Editing a minibinder against a chorismate mutase domain

The starting design is a 72-residue minibinder that lays its first helix along a mostly helical surface of its target, a chorismate mutase domain-containing protein from Peptostreptococcus. All structures and outcomes here are computed, not measured.

Target: MDVLLKYRDEIDSIDKELIVLFEKRMDMACLVAEYKKEHGMDIFHPDREFDILKKCISDLNNKKYEEYAVEYIKKIMEISKKLQFDTIK

Starting design: SEEEAVRILKLLLRAAMEIPISAAEYPQRTMGLSREKYEEYSQGIAFVRRLKREVAEAKTLEELEEIKRRFL

Modelled complex:
Amino acid sequence: MDVLLKYRDEIDSIDKELIVLFEKRMDMACLVAEYKKEHGMDIFHPDREFDILKKCISDLNNKKYEEYAVEYIKKIMEISKKLQFDTIK
Amino acid sequence: SEEEAVRILKLLLRAAMEIPISAAEYPQRTMGLSREKYEEYSQGIAFVRRLKREVAEAKTLEELEEIKRRFL
């Protein structure tokens, strides 16, 4: 059995799970954006965003991934903010 | 250790500061903002960029905690 093909199959399976979670997260971002619009709230919450990043490091088991995980979650939040702006325009 | 705490806090603060910069630049680029709203975002971006520079230059946990207080 070709080990590389096995690894690729595992990555493909993981990516399917990542996309499902991404959709769920973006659906919540849209609902949050609509709630903020209805209540006149700001989209920017630096304290909440910092706490999310801090929790990601706390939850991470393999610490060699720290910088990559922070970058990953940062990008997800940046994308979420763009979607929130698009949702309420 | 203090060295590890400094490293982690720099990592977190840098990432946290990049989010509002990117997020404010998006509507400036993609939406028809009033002059007042555009300037508001520009001032916020400039402020956070200055804090980002201070985080990069900071050497102690006390310096980073002070920057964090000004950011949050």

Leucines early in that helix gather around target Phe50, Ile19 rests against target Met77, and Tyr26 reaches target Phe85 and Asp86. The binder's second helix contributes Tyr41, and its tail meets target Pro46.

Problem 1. How would E18R, I19T and Y41A change the starting design's interaction with the target?

Solution. They are predicted to weaken it greatly. Originally, binder Glu18 forms a salt bridge with target Lys74, Ile19 meets target Met77, and Tyr41 lies against target Phe44 and Phe85. The variant cannot be placed reliably, so its contacts are unknown. The starting design remains the template, the best design so far, on which each trial builds.

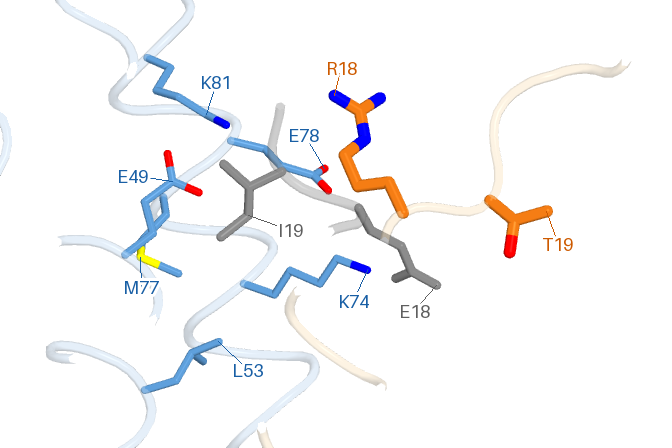
E18R and I19T near target Lys74 and Met77, with old side chains gray, new ones orange and target residues blue. Throughout, dashed lines are the polar contacts of just the one model drawn; the description keeps to bonds found in a majority of the models.

Problem 2. Is binding lower or higher after P20F and A23G?

Solution. Higher, in the prediction. Binder Phe20 meets target Phe44 as the proline did, now with an aromatic ring. Gly23 only grazes target Phe44 and Lys81, where alanine packed, while binder Ala24 gains contact with that phenylalanine. Either edit could be responsible, and both enter the template.

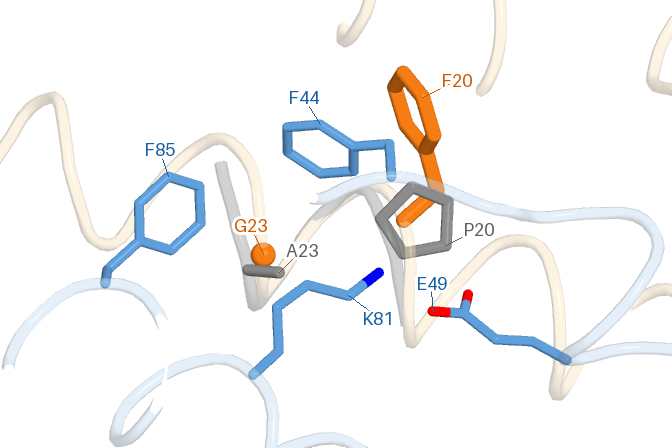
A23G and P20F near target Phe44, Lys81 and Phe85.

Problem 3. Should G23A with Y41D be considered a gain-of-binding variant?

Solution. No, it loses predicted binding. The restored Ala23 rests on target Lys81, but Asp41 gives up the tyrosine's contact with target Phe44, as does binder Ala24. A short, charged side chain is probably a poor partner for that ring.

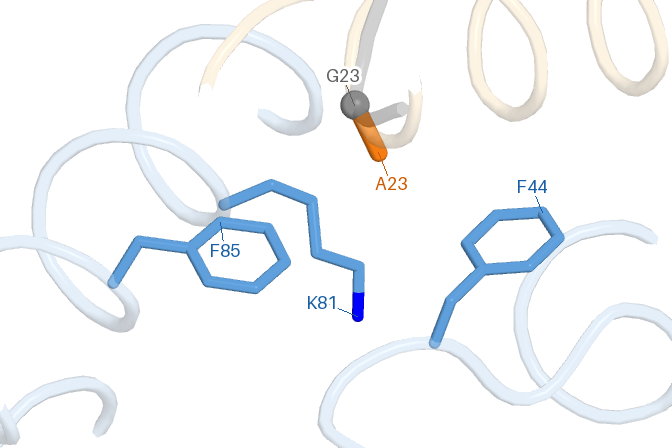
G23A beside target Phe44, Lys81 and Phe85.

Problem 4. If the binder carried L11Q, L12A and L13M, would its binding get stronger?

Solution. No, it is expected to weaken instead. Binder position 11 loses target Glu67 and position 12 loses target Ile57, while Met13 stays on target Phe50. Although binder Ile8 picks up target Ile57, thinner nonpolar packing may explain the decline.

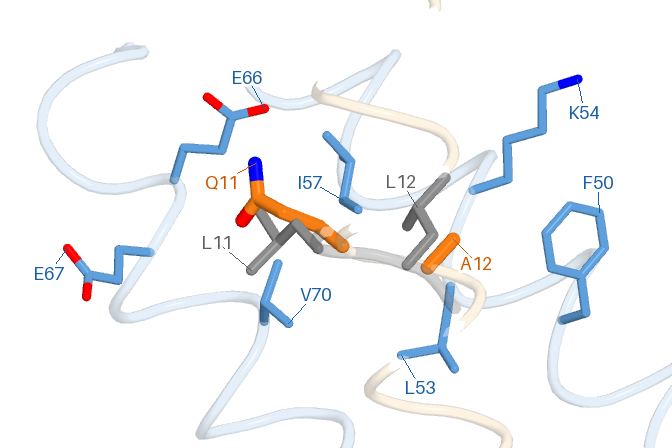
L12A and L11Q near target Phe50, Ile57, Glu67 and Val70.

Problem 5. Which word fits binding after A16L, P27A and E36A: stronger or weaker?

Solution. Stronger, as modelled. Binder Ala16 touched only target Phe50, whereas leucine also reaches target Pro46, Glu49 and Leu53, plausibly filling a largely nonpolar hollow. Ala27 keeps the proline's contact with target Phe85, and binder position 36 has no steady contact before or after. Leu16 is the likeliest contributor, though it is not tested alone. All three edits join the template.

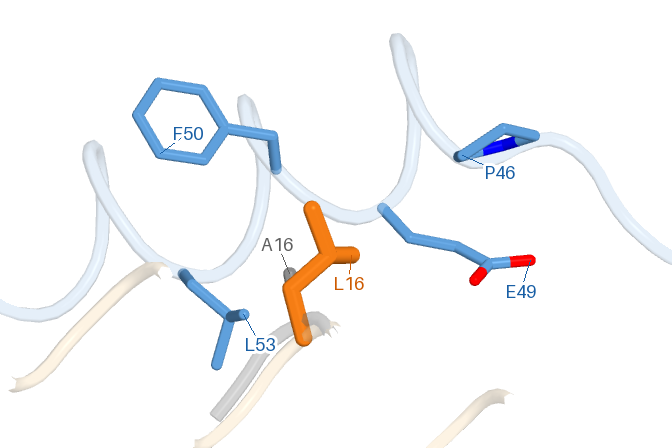
A16L among target Pro46, Glu49, Phe50 and Leu53.

Problem 6. Could F20L, G23F and K68Y give the binder a tighter hold?

Solution. No, the predicted hold is looser. Binder Leu20 and Tyr68 keep their predecessors' partners. Phe23 presses on target Ile43, Phe44, Lys81 and Phe85, yet Leu16 loses target Pro46, and Met31 loses target Ile88 and Lys89. Bulk in place of glycine may shift the binder.

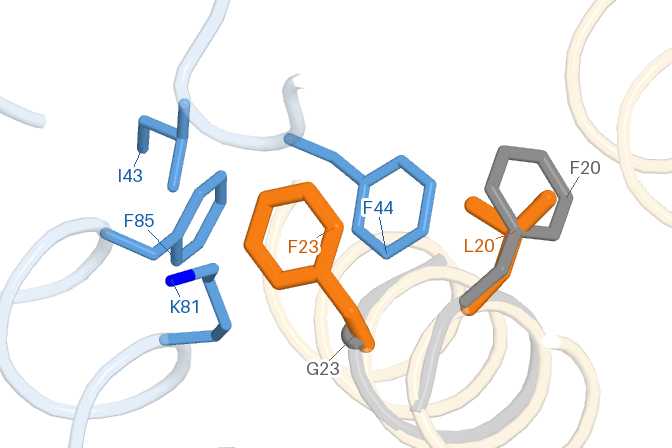
G23F and F20L near target Ile43, Phe44 and Phe85.

Problem 7. How would E18Q, G23Y and Y41H change the interaction?

Solution. They would weaken it sharply, the prediction says. Neutral Gln18 touches target Lys74 without the salt bridge, and His41 lets go of target Phe44. Binder Tyr23 sits much as phenylalanine did, with the same losses at Leu16 and Met31.

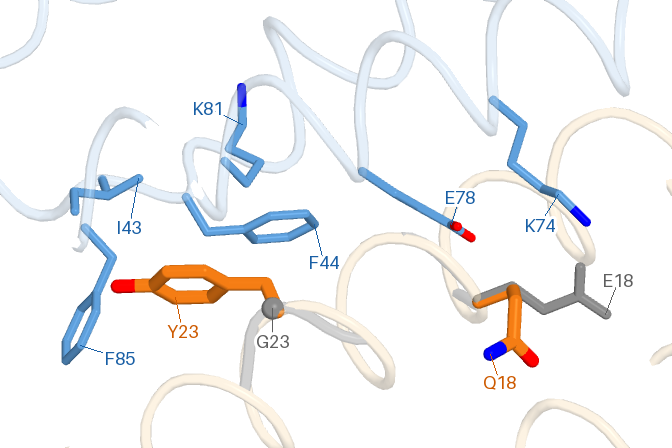
G23Y and E18Q near target Phe44, Lys74 and Phe85.

Problem 8. Is binding lower or higher after L11I and G23M?

Solution. Lower, as computed. Binder Ile11 retains target Glu67 and Val70. Met23 packs where glycine hardly reached, while Leu16 loses target Pro46 and Met31 loses target Ile88. Even a flexible side chain seems to crowd this spot.

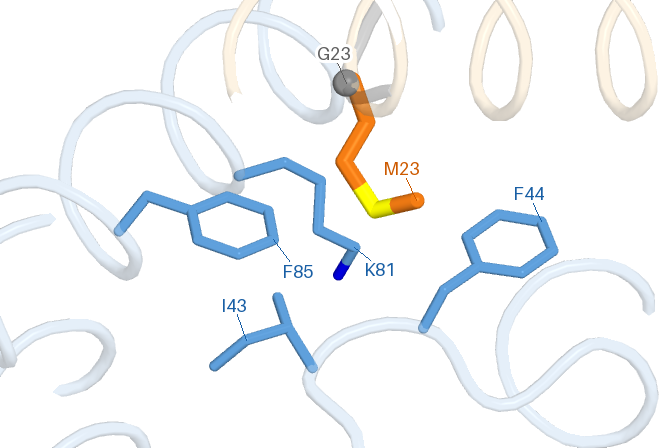
G23M beside target Phe44, Lys81 and Phe85.

Problem 9. Do I8Y, L11V and L16Y make a gain-of-binding variant?

Solution. No, it is predicted to lose binding. Binder Tyr8 gains packing on target Ile57 and Glu66, but Val11 loses target Glu67. Tyr16 hydrogen-bonds to target Glu49 while giving up target Leu53, perhaps fitting the hollow less well than leucine.

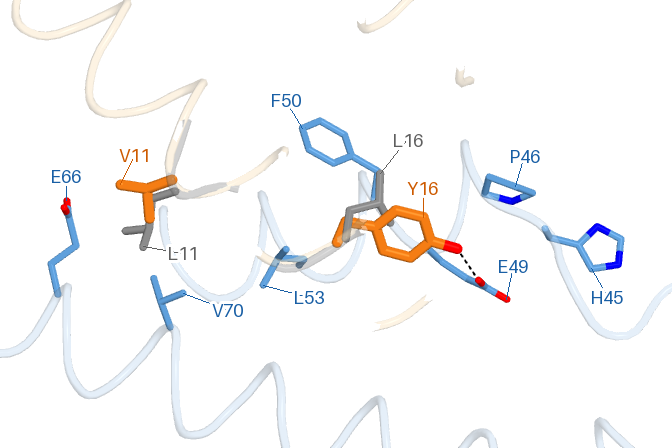
L16Y and L11V near target Glu49, Leu53 and Val70.

Problem 10. If the binder carried E18K and F71Y, would it bind more strongly?

Solution. No, predicted binding stays about the same. Binder Lys18 still touches target Lys74, losing the salt bridge but also the repulsion from target Glu71, effects that may cancel. Binder Tyr71 rests on target Pro46 as phenylalanine did. The template is unchanged.

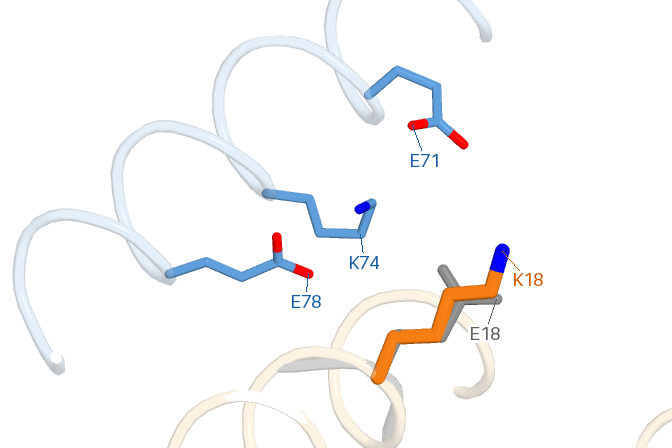
E18K near target Glu71, Lys74 and Glu78.

Problem 11. Stronger or weaker: which describes binding with L16H and I19V?

Solution. Much weaker, by prediction. Binder His16 keeps leucine's neighbors and hydrogen-bonds to target Glu49, but puts a polar ring in mostly nonpolar surroundings. The shorter Val19 trades target Leu53 for target Glu78. Both edits may erode the hydrophobic center of the interface.

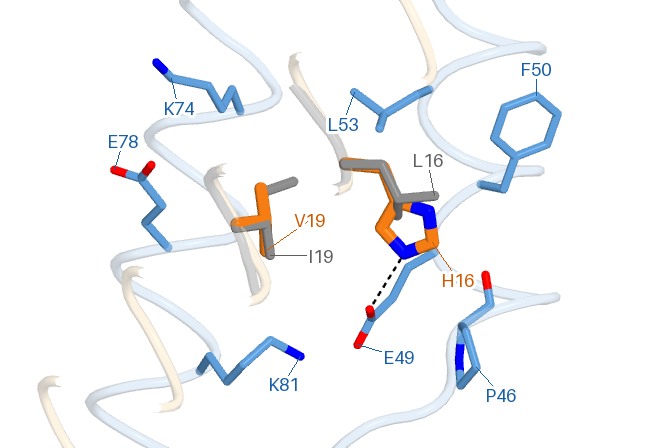
L16H and I19V near target Glu49, Leu53 and Glu78.

Problem 12. Could F20P and Y41W tighten the binder's hold?

Solution. No, the modelled hold loosens. Binder Pro20 still touches target Phe44, while Trp41 meets target Phe85 instead. Neither position now offers target Phe44 an aromatic ring, which may be the cost.

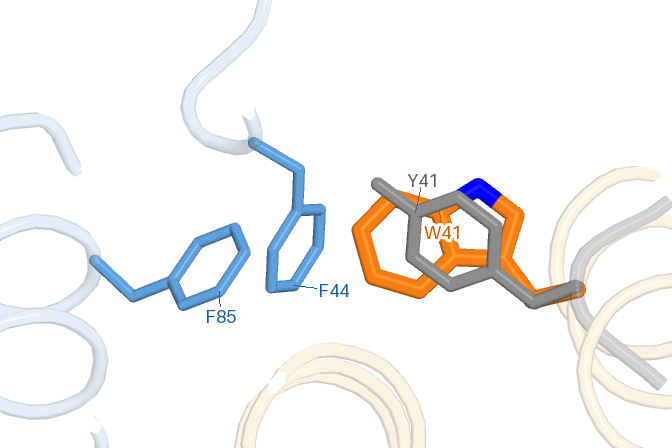
Y41W beside target Phe44 and Phe85.

Problem 13. How would I19T and A27T change the interaction?

Solution. They are expected to weaken it greatly. Binder Thr19 leaves target Leu53, Lys74 and Met77, instead touching target Glu78 and hydrogen-bonding to target Lys81. Thr27 stays on target Phe85, so the isoleucine's lost packing is the more likely cause.

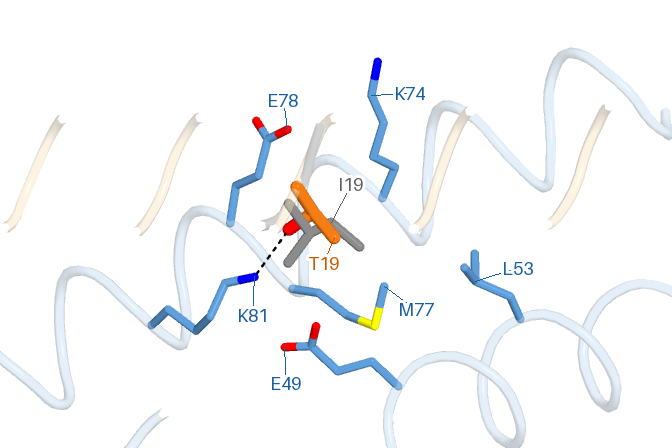
I19T near target Leu53, Met77, Glu78 and Lys81.

Problem 14. Is binding lower or higher after L13Y, F20V and A27Y?

Solution. Far lower, in the prediction. Binder Val20 merely brushes target Phe44, where phenylalanine packed. Tyr13 and Tyr27 keep target Phe50 and Phe85 respectively, but binder Met31 loses the latter, possibly displaced by the larger Tyr27.

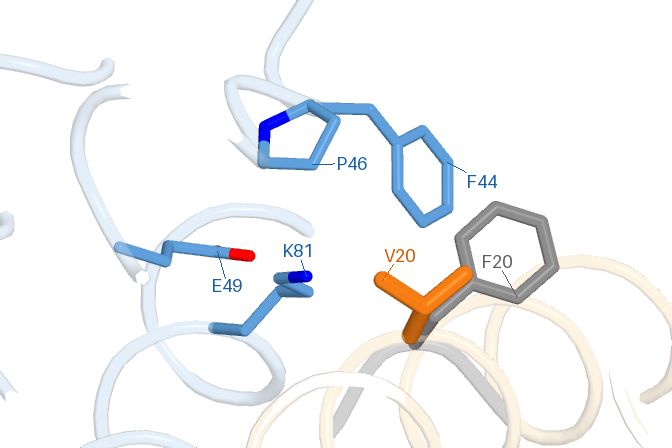
F20V near target Phe44, Pro46, Glu49 and Lys81.

Problem 15. Should L11H with G23W count as a gain-of-binding variant?

Solution. No, predicted binding falls steeply. Binder His11 keeps leucine's partners, though it is more polar beside target Val70. Trp23 lies against target Phe44, Lys81 and Phe85, while binder Leu16, Ile19 and Met31 all shed some packing, again suggesting crowding.

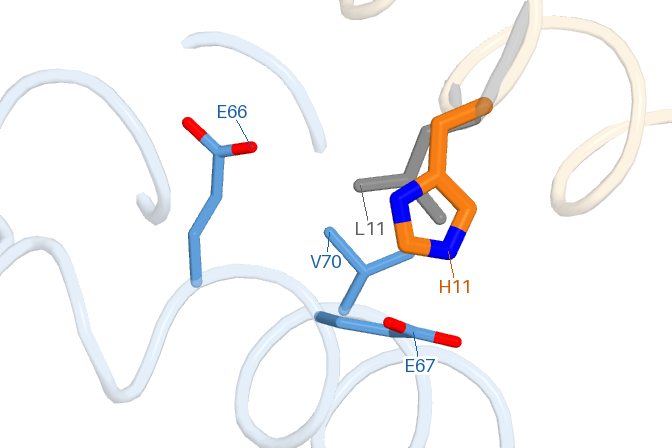
L11H beside target Glu66, Glu67 and Val70.

Problem 16. If the binder carried Y26Q, A27Q and M31I, would its binding get stronger?

Solution. No, it is predicted to become much weaker. Binder Gln26 hydrogen-bonds to the backbone of target Lys82 but loses the tyrosine's packing on target Phe85 and hydrogen bond to target Asp86. Gln27 stays on target Phe85, while Ile31 keeps none of methionine's contacts with target Phe85, Ile88 and Lys89. This end of the interface seems to lose much of its cover.

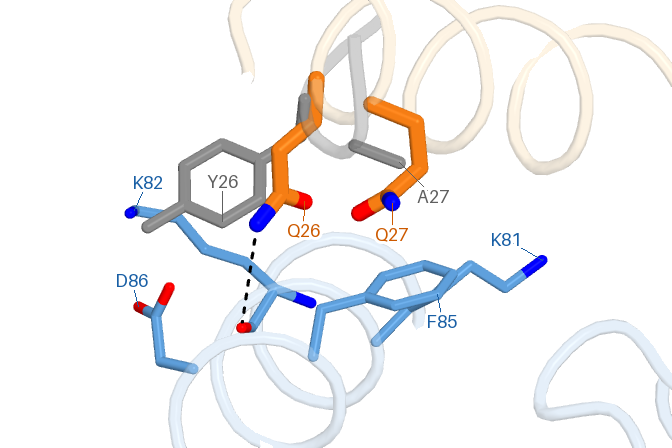
Y26Q and A27Q near target Lys82, Phe85 and Asp86.

The best design is the template from trial 5, carrying A16L, P20F, A23G, P27A and E36A. It is predicted to bind far better than the start, and its interface is modelled with confidence.

Final design: SEEEAVRILKLLLRALMEIFISGAEYAQRTMGLSRAKYEEYSQGIAFVRRLKREVAEAKTLEELEEIKRRFL

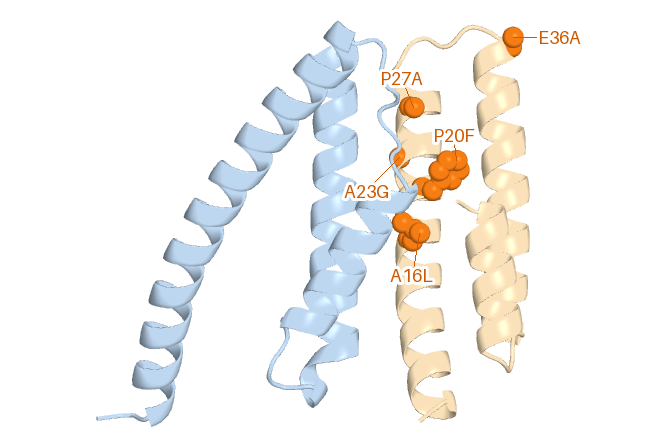
The final complex, with the target pale blue, the binder pale orange and side chains that differ from the start as orange spheres.

What does this target want? Every trial combines edits, so lessons about single positions are inferences. The predictions favor a nonpolar face on the binder's first helix: Leu11 against target Val70, Leu12 and Leu16 around target Phe50 and Leu53, and Ile19 reaching target Leu53 and Met77. They also favor aromatic Phe20 and Tyr41 at target Phe44, with tiny Gly23 nearby. Farther along, they favor Tyr26, a small residue at binder position 27 and the long Met31 around target Phe85, with the tyrosine hydrogen-bonding to target Asp86.

The charge at binder position 18 appears negotiable. The predictions argue against bulk at binder position 23, polar rings at 16, and shorter or polar side chains at 19, and against trading established nonpolar packing for a new hydrogen bond.